# Substitutions in a minibinder against thioredoxin

The target is thioredoxin from Actinomycetota, and the sequence shown may be one domain of the protein.

Target sequence: MGLRSIDSPRRRPAPTTAHLTDSAGVTHVLTLEPRTLIVAVKSNCDGCRPFVEDLSIEFSDWRLIVVTRDPKPPEAGHRTVWFAPELMDDLEVVSAPFFVALDGSPLNVVTEGVVFAPEQVAREISEF

Starting binder sequence: MSLEEAVELIMRRLRRIYGRGPDEEADRILEEYLRELRREFKGVEEAARELREHAERVKKAPRL

Computed backbone of the complex, before any changes:
């Protein structure tokens, strides 16, 4: 067994819809599309700050959706953070900051993991 | 594959397995990676130390 075969994780199915709730408590139903990047954040999470506070962060042609289980009032100059506990359950997200990259037809999780900086996310998704 | 490429590949995998599953299973997978790394390259002890430090950092990620 070589290094590449050990690192060839099985891709798992992704949900096709998400319920995203904004700061006003309004729930939007979104069809998840290929090349969607979900980043899960939480309160009291230093590693999460760049994903919320740095509006200059972009991931090429990936659509970024930042989600949480612990909603906070919106802050000027911060990225929208959606309250989406059901999506996080469906994606089996148990730590933060954690990214999940969705792509393919049918939609699947192509890569995922804990990250410490947005540059790590960009590096991991650059192969897709 | 260069040693640098192999280390990067293992670091990505560690962020997935420790961030999602039981640490005991992830520890076992890490040891498999380290055995294979030592088999394919010479002089890898600094890289192995970096990989173990990385695994410890991933274990400390806040849980939801």
């Amino acid at each position: 067994m070589g290094l590449r075969s050990i690192d060839s994780p099985r891709r798992r199915p992704a949900p096709t819809t998400a319920h995203l709730t904004d700061s006003a408590g309004v729930t939007h139903v979104l069809t998840l599309e290929p090349r969607t990047l979900i980043v899960a954040v939480k309160s009291n999470c230093d590693g999460c700050r760049p994903f919320v506070e740095d509006l200059s962060i972009e991931f090429s042609d990936w659509r970024l959706i930042v989600v949480t289980r612990d909603p906070k009032p919106p802050e000027a100059g911060h990225r929208t953070v959606w309250f989406a506990p059901e999506l996080m359950d469906d994606l089996e997200v148990v730590s933060a900051p954690f990214f999940v990259a969705l792509d393919g037809s049918p939609l699947n999780v192509v890569t995922e993991g804990v990250v410490f900086a947005p540059e790590q996310v960009a590096r991991e998704i650059s192969e897709f | 594959m260069s040693l640098e490429e192999a280390v990067e590949l293992i670091m990505r995998r560690l962020r997935r397995i420790y961030g999602r599953g039981p640490d005991e299973e992830a520890d076992r997978i890490l040891e498999e990676y380290l055995r294979e790394l030592r088999r394919e390259f010479k002089g890898v002890e600094e890289a192995a130390r970096e990989l173990r430090e990385h695994a410890e950092r991933v274990k400390k990620a806040p849980r939801l």

All structures here are computed, and every statement about binding comes from a prediction for the interface, not from a measurement.

## The arginines of helix 1 and the tyrosine of helix 2

The first mutant has glutamine in place of Arg20 in binder helix 1, and predicted binding is much weaker than for the starting design, which serves as the baseline. Although it sits near the like-charged target Arg12, the arginine forms salt bridges with target Glu92 and Glu112, hydrogen-bonds to the backbone of Leu91 and Glu92, and rests against Phe98. The mutant cannot be placed reliably on the target. A shorter, neutral side chain probably cannot span this acidic patch.

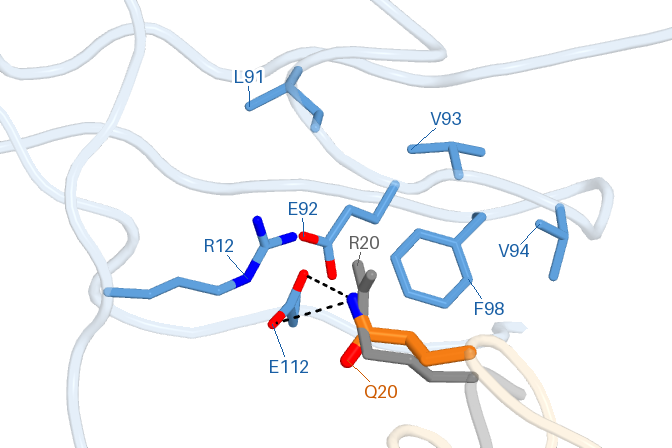
Glutamine in place of Arg20 near target Glu92, Phe98 and Glu112, with the old side chain gray, the new one orange and the target's residues blue. The close-ups each come from a single predicted structure, whose polar contacts are dashed; the text counts only contacts that most of the models share.

With lysine in place of Arg13, also in helix 1, predicted binding is essentially unchanged. The arginine lies against target Asp7, whereas the lysine lies against Ile6, and binder Met1 loses contact with target Arg4. Another long, positive side chain appears adequate here, but the baseline keeps its arginine.

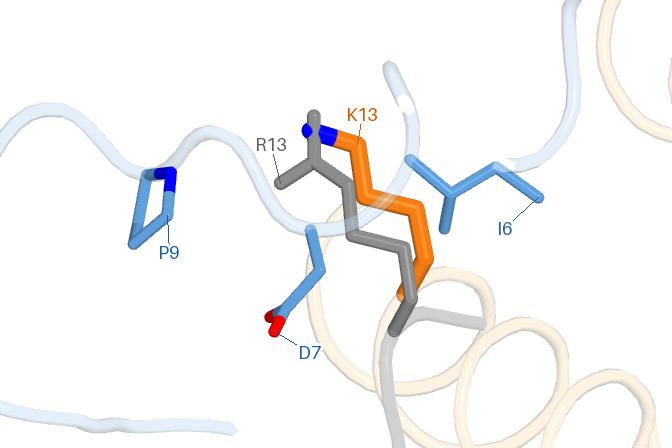
Lysine in place of Arg13, with target Ile6, Asp7 and Pro9.

Phenylalanine in place of Tyr33, in binder helix 2, brings a large predicted loss. The tyrosine both touches target Ile6 and hydrogen-bonds to its backbone, while the mutant's position on the target is uncertain. Because the substitution keeps the ring and removes only the hydroxyl, that hydrogen bond is the likely missing piece.

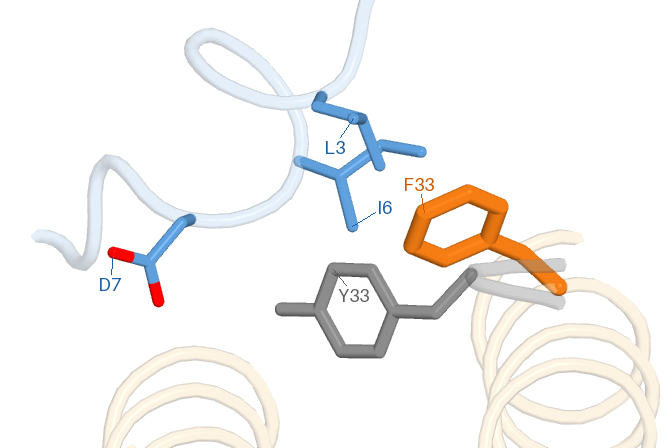
Phenylalanine in place of Tyr33, laid onto the earlier design's pose, with target Leu3, Ile6 and Asp7.

## The C-terminal loop and the helical face

Isoleucine in place of Arg63, in the binder's C-terminal loop, reduces predicted binding. The arginine rests against target Ser95, and no dependable arrangement emerges for the mutant. A branched hydrocarbon may suit this polar neighbor poorly, though so modest a contact does not settle the cause.

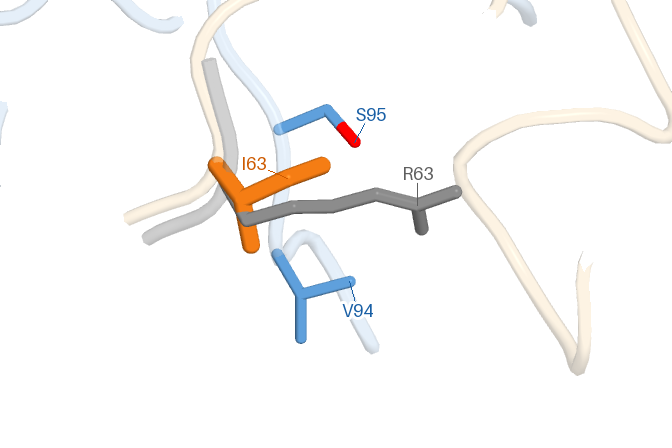
Isoleucine in place of Arg63, with target Val94 and Ser95.

When helix 1 carries phenylalanine in place of Arg16, predicted binding is weaker. The arginine lies along target Glu112, and the mutant's contacts cannot be assigned with confidence. A rigid, uncharged ring is plausibly a poorer partner for this acidic strand residue than a flexible, positive chain.

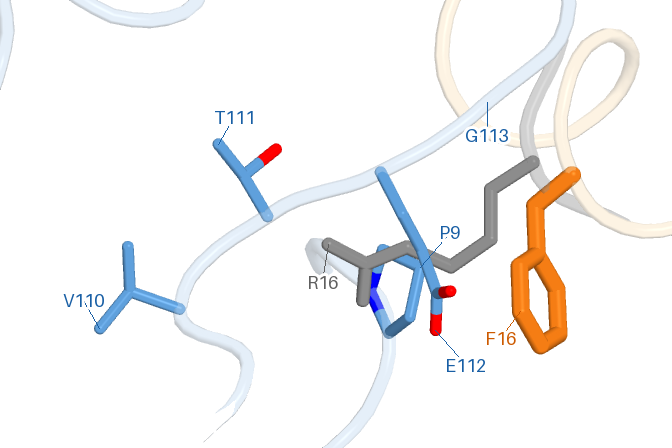
Phenylalanine in place of Arg16, with target Pro9, Thr111, Glu112 and Gly113.

For isoleucine in place of Tyr33, predicted binding is greatly reduced, and the model leaves the binder's placement unresolved. Like phenylalanine, isoleucine cannot supply the tyrosine's hydrogen bond to the backbone of target Ile6. Hydrophobic character alone seems insufficient at this site.

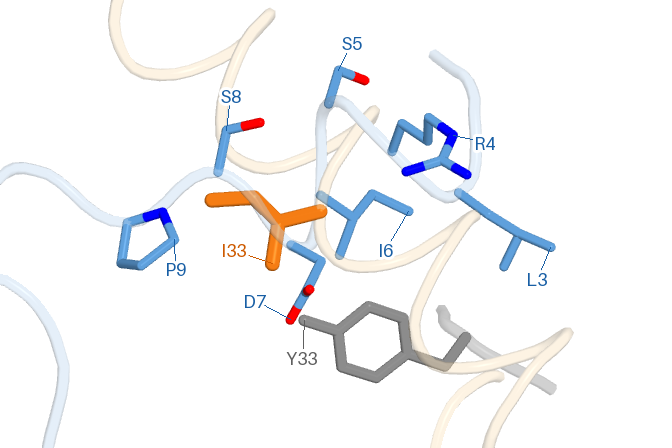
Isoleucine in place of Tyr33, laid onto the earlier design's pose, with the target segment from Leu3 to Pro9.

Glutamine in place of Leu64, the binder's last residue, gives a predicted loss. The leucine nestles among target Lys42, Arg69, Val93, Val94 and Ser95, and its backbone hydrogen-bonds to that of Val94. The mutant has no trustworthy docked structure. Glutamine could in principle keep the backbone bond, so the likelier problem is a polar amide against the valines and the hydrocarbon stems of the basic residues.

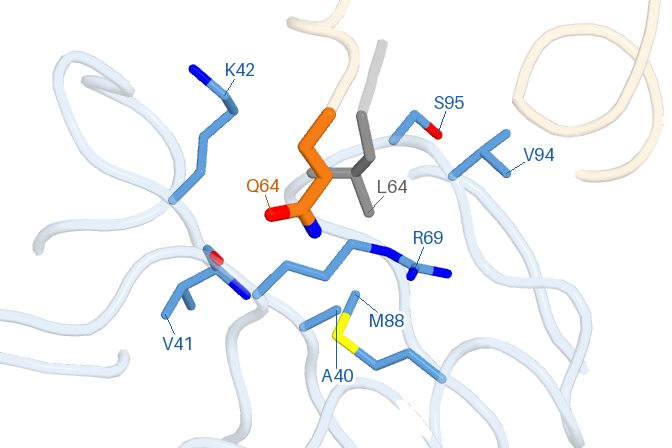
Glutamine in place of Leu64, with target Lys42, Arg69, Met88, Val94 and Ser95.

With valine in place of Ala61, in the same loop, predicted binding is much stronger. Alanine reaches only target Val114, while valine also meets Phe116. Elsewhere, binder Arg15 gains contact with Phe116, and binder Arg13 with target Arg4. The added methyl groups probably cover this hydrophobic patch more fully, and the mutant becomes the baseline.

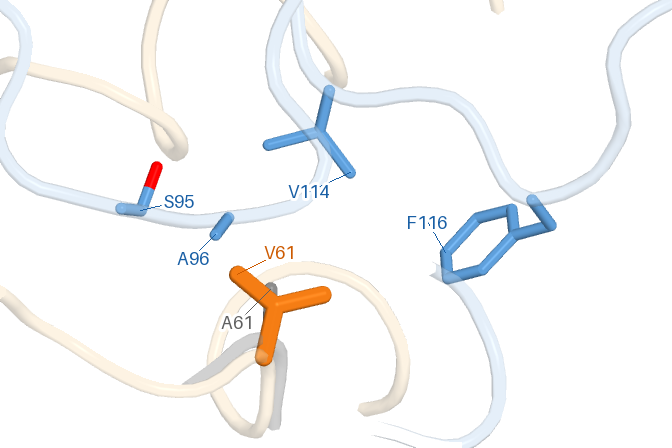
Valine in place of Ala61, with target Ser95, Ala96, Val114 and Phe116.

## Helices 1 and 2 beside the target's N-terminal segment

Histidine in place of Arg16 leaves predicted binding far weaker than that of the Val61 baseline. Here the arginine touches target Pro9 and Glu112 and hydrogen-bonds to Thr111 and the Glu112 backbone, whereas histidine keeps only the contact with Glu112. Binder Leu9 also loses target Arg4, and binder Arg13 loses its hydrogen bonds to the backbone of Leu3 and Arg4. A new contact from binder Ile10 to target Ile6 and a salt bridge from binder Arg12 to target Glu124 apparently do not compensate. Together with the phenylalanine result, this suggests that position 16 needs arginine's reach and charge.

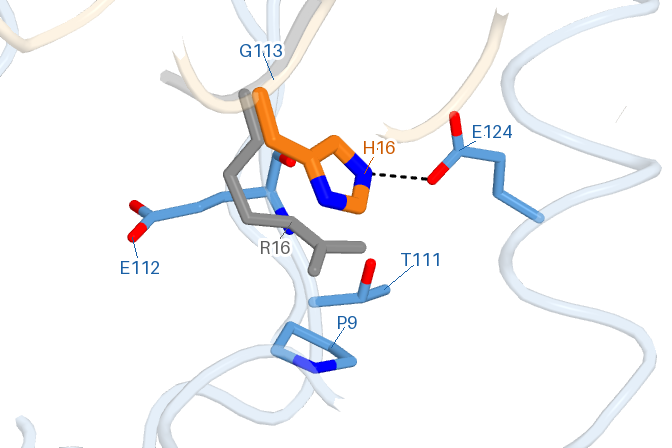
Histidine in place of Arg16, with target Pro9, Thr111, Glu112 and Glu124.

A large predicted loss follows from phenylalanine in place of Leu37, in helix 2. The leucine only grazes target Leu3, and the mutant cannot be positioned with any certainty. So slight a contact explains little, although the larger ring might disturb the fit between the binder's own helices.

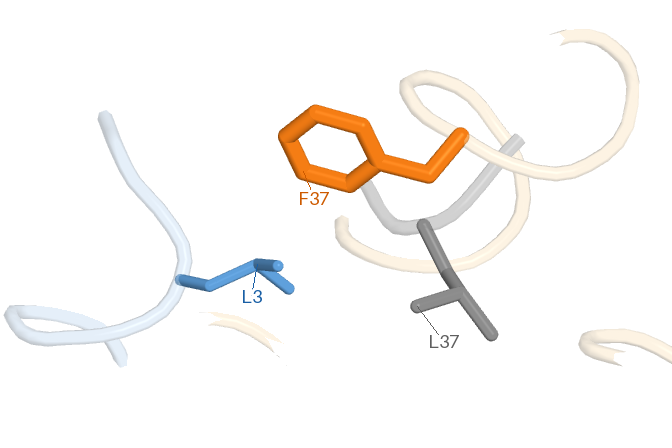
Phenylalanine in place of Leu37, laid onto the earlier design's pose, with target Leu3.

With leucine in place of Ile17, in helix 1, predicted binding falls sharply. The isoleucine is at the very edge of contact with target Asp7, and the mutant yields no reliable complex. These residues are isomers of similar hydrophobicity, so shape may matter here, perhaps within the binder itself.

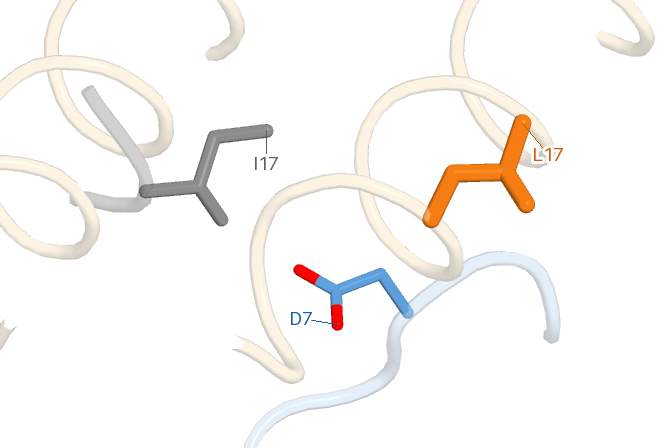
Leucine in place of Ile17, laid onto the earlier design's pose, with target Asp7.

Arginine in place of Tyr33 makes predicted binding much weaker, again with the binder's location in doubt. Arginine can donate hydrogen bonds, but it is charged and flexible. Taken together, the substitutions at this position suggest that target Ile6 is best served by a ring that rests against it while holding a hydroxyl at its backbone.

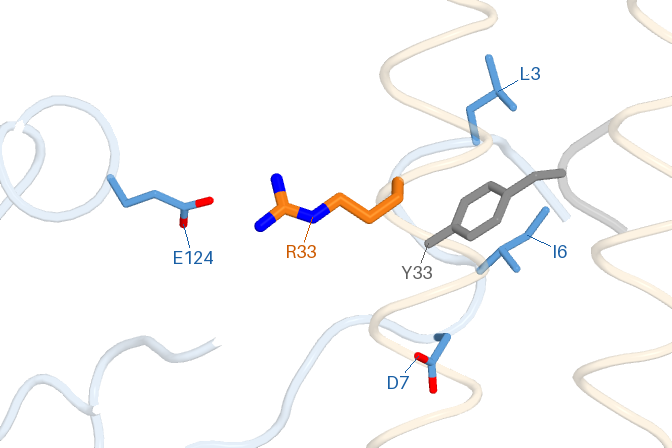
Arginine in place of Tyr33, laid onto the earlier design's pose, with target Leu3, Ile6, Asp7 and Glu124.

The mutant with histidine in place of Leu9, in helix 1, shows a large predicted loss. The baseline leucine leans on target Arg4, and the model offers no secure placement once it is replaced. A polar ring may be a poor match for the hydrocarbon portion of that arginine.

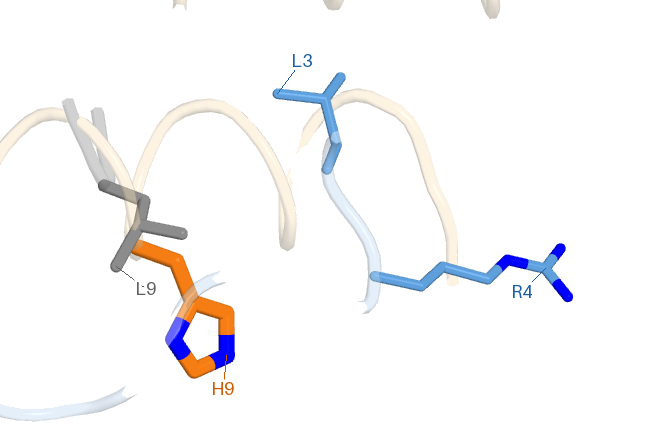
Histidine in place of Leu9, with target Leu3 and Arg4.

## Positions in helices 3 and 2

With threonine in place of Val44, in binder helix 3, predicted binding is greatly improved. Neither residue makes lasting contact with the target. Elsewhere, binder Glu36 gains contact with target Gly2, binder Arg13 loses its hydrogen bond to the Leu3 backbone, and binder Arg20 loses its backbone hydrogen bond and close packing with target Glu92. These shifts do not explain the gain. Exchanging a methyl for a hydroxyl may act indirectly through the binder's fold. This mutant, carrying both Thr44 and Val61, becomes the baseline.

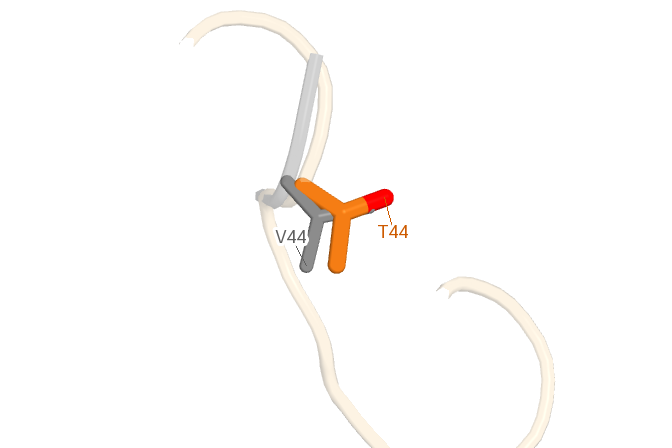
Threonine in place of Val44, with no target residue close enough to be drawn.

Methionine in place of Ile29, in helix 2, greatly reduces predicted binding. The isoleucine sits against target Asp7, but the methionine holds no persistent contact with the target. Binder Leu9 and Arg13 also lose their contacts with target Arg4, including the hydrogen bond from Arg13 to its backbone. The compact, branched isoleucine may support the target's N-terminal segment better than a flexible chain does.

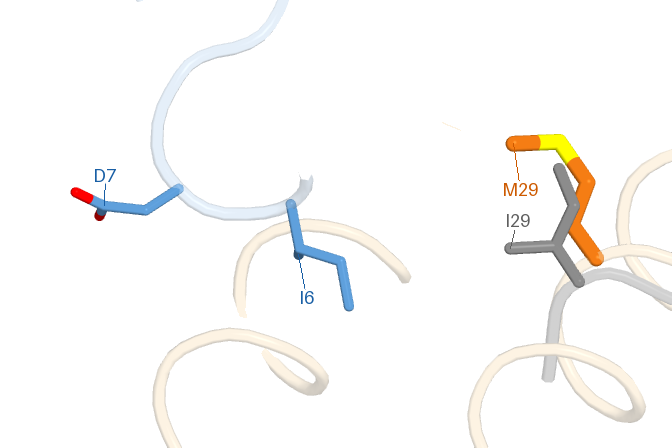
Methionine in place of Ile29, with target Ile6 and Asp7.

Tyrosine in place of Glu36, further along helix 2, results in a predicted loss. Both side chains touch target Gly2, Leu3 and Ile6. In the mutant, binder Leu9 and Ile10 gain contact with target Leu3, and binder Arg13 hydrogen-bonds to its backbone, while the Leu9 contact and the Arg13 hydrogen bond with target Arg4 disappear. The bulky ring seems to shift the binder's hold from Arg4 toward Leu3, which may be the less favorable arrangement.

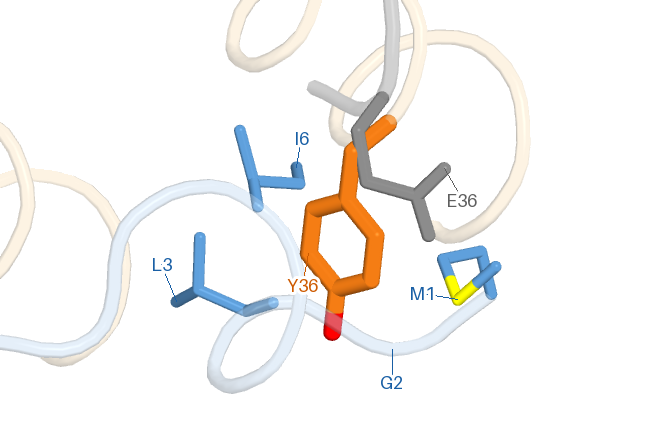
Tyrosine in place of Glu36, with target Met1, Gly2, Leu3 and Ile6.

## The binder's tail and the target's acidic helix

With glutamine in place of Arg63, predicted binding is far weaker. Both residues merely brush target Lys42, Val94 and Ser95. Binder Arg20 regains its packing and backbone hydrogen bond with target Glu92, but binder Leu9 and Arg13 lose their hold on target Arg4. The local contacts do not account for the outcome. Since isoleucine and glutamine both remove a positive charge, a longer-range electrostatic role is possible.

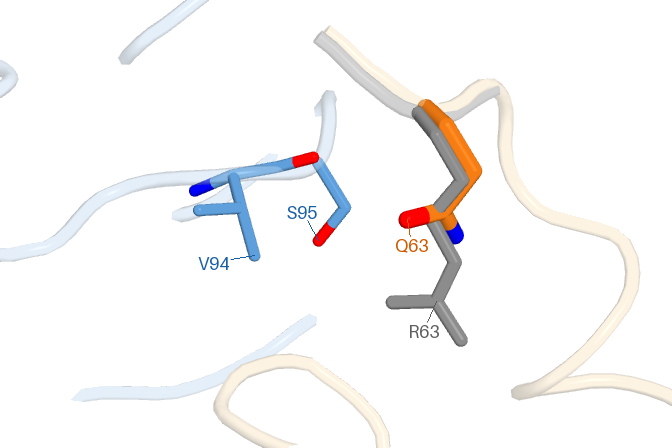
Glutamine in place of Arg63, with target Val94 and Ser95.

Histidine in place of Arg12, in binder helix 1, weakens predicted binding. The arginine lies against target Glu124, and histidine keeps that contact and adds a hydrogen bond to it. Binder Arg20 also gains contact with target Glu92, and binder Leu64 with target Arg69, so the contacts alone do not explain the loss. A mostly neutral histidine may forfeit attraction to target Glu124 and Glu127, the latter being the arginine's salt-bridge partner in the starting design.

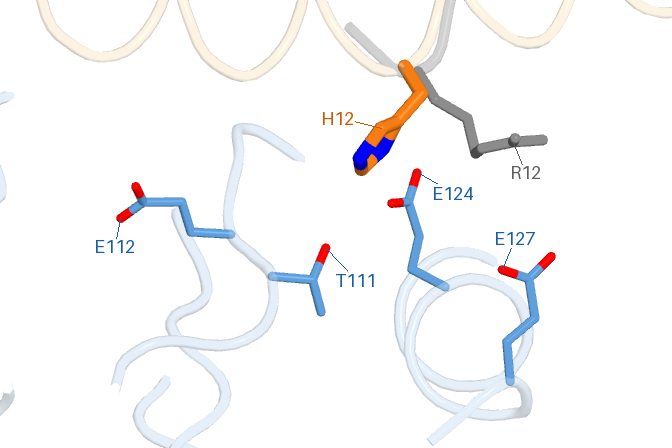
Histidine in place of Arg12, with target Thr111, Glu112, Glu124 and Glu127.

## The resulting complex

The best design carries valine in place of Ala61 and threonine in place of Val44. Its predicted binding is much stronger than that of the starting design, and its interface is modelled with confidence.

Final binder sequence: MSLEEAVELIMRRLRRIYGRGPDEEADRILEEYLRELRREFKGTEEAARELREHAERVKKVPRL

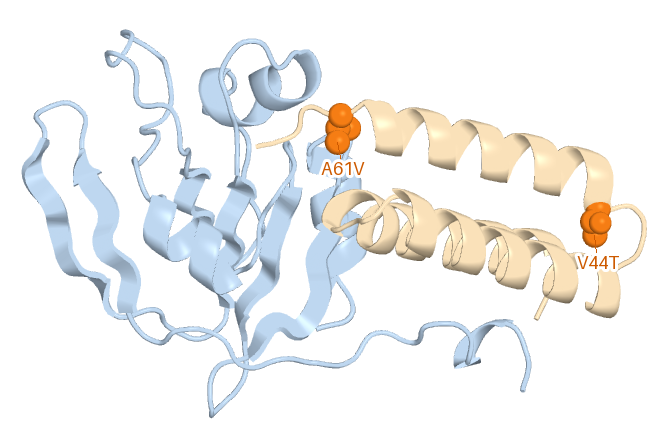
The whole final complex, with the target pale blue, the binder pale orange and the side chains that differ from the start shown as orange spheres.

## What this target wants from a binder

The predictions favor long, positive side chains on binder helix 1 facing the target's acidic residues. In the final model, binder Arg20 forms salt bridges with Glu92 and Glu112, Arg16 forms one with Asp7, and Arg12 lies against Glu124. Binder Arg15, which is untested, pairs with Glu124 and hydrogen-bonds to the Val114 backbone. Position 13 tolerates lysine in the starting design.

Along the target's N-terminal segment, the predictions favor binder Tyr33, with its hydroxyl at the backbone of target Ile6, supported by Leu9, Ile29 and Glu36. Several mutants with weaker predicted binding lose the contacts from binder Leu9 and Arg13 to target Arg4, so these appear worth preserving.

In the binder's tail, the predictions favor hydrophobic side chains: Val61 at the target's Val114 and Phe116 patch, though it touches only Val114 in the final model, and Leu64 beside Met88, Val93 and Val94. Backbone hydrogen bonds from binder Pro62 to target Ala96 and from Leu64 to Val94 accompany this packing. Binder Arg63 and Thr44 are also preferred, for reasons the contacts leave open.

The predictions disfavor neutral replacements for binder arginines 12, 16, 20 and 63, polar residues at 9 and 64, larger rings at 36 and 37, and every tested replacement of Tyr33. Even conservative hydrophobic exchanges at 17 and 29 bring large predicted losses, so a residue with little target contact cannot be assumed free to change.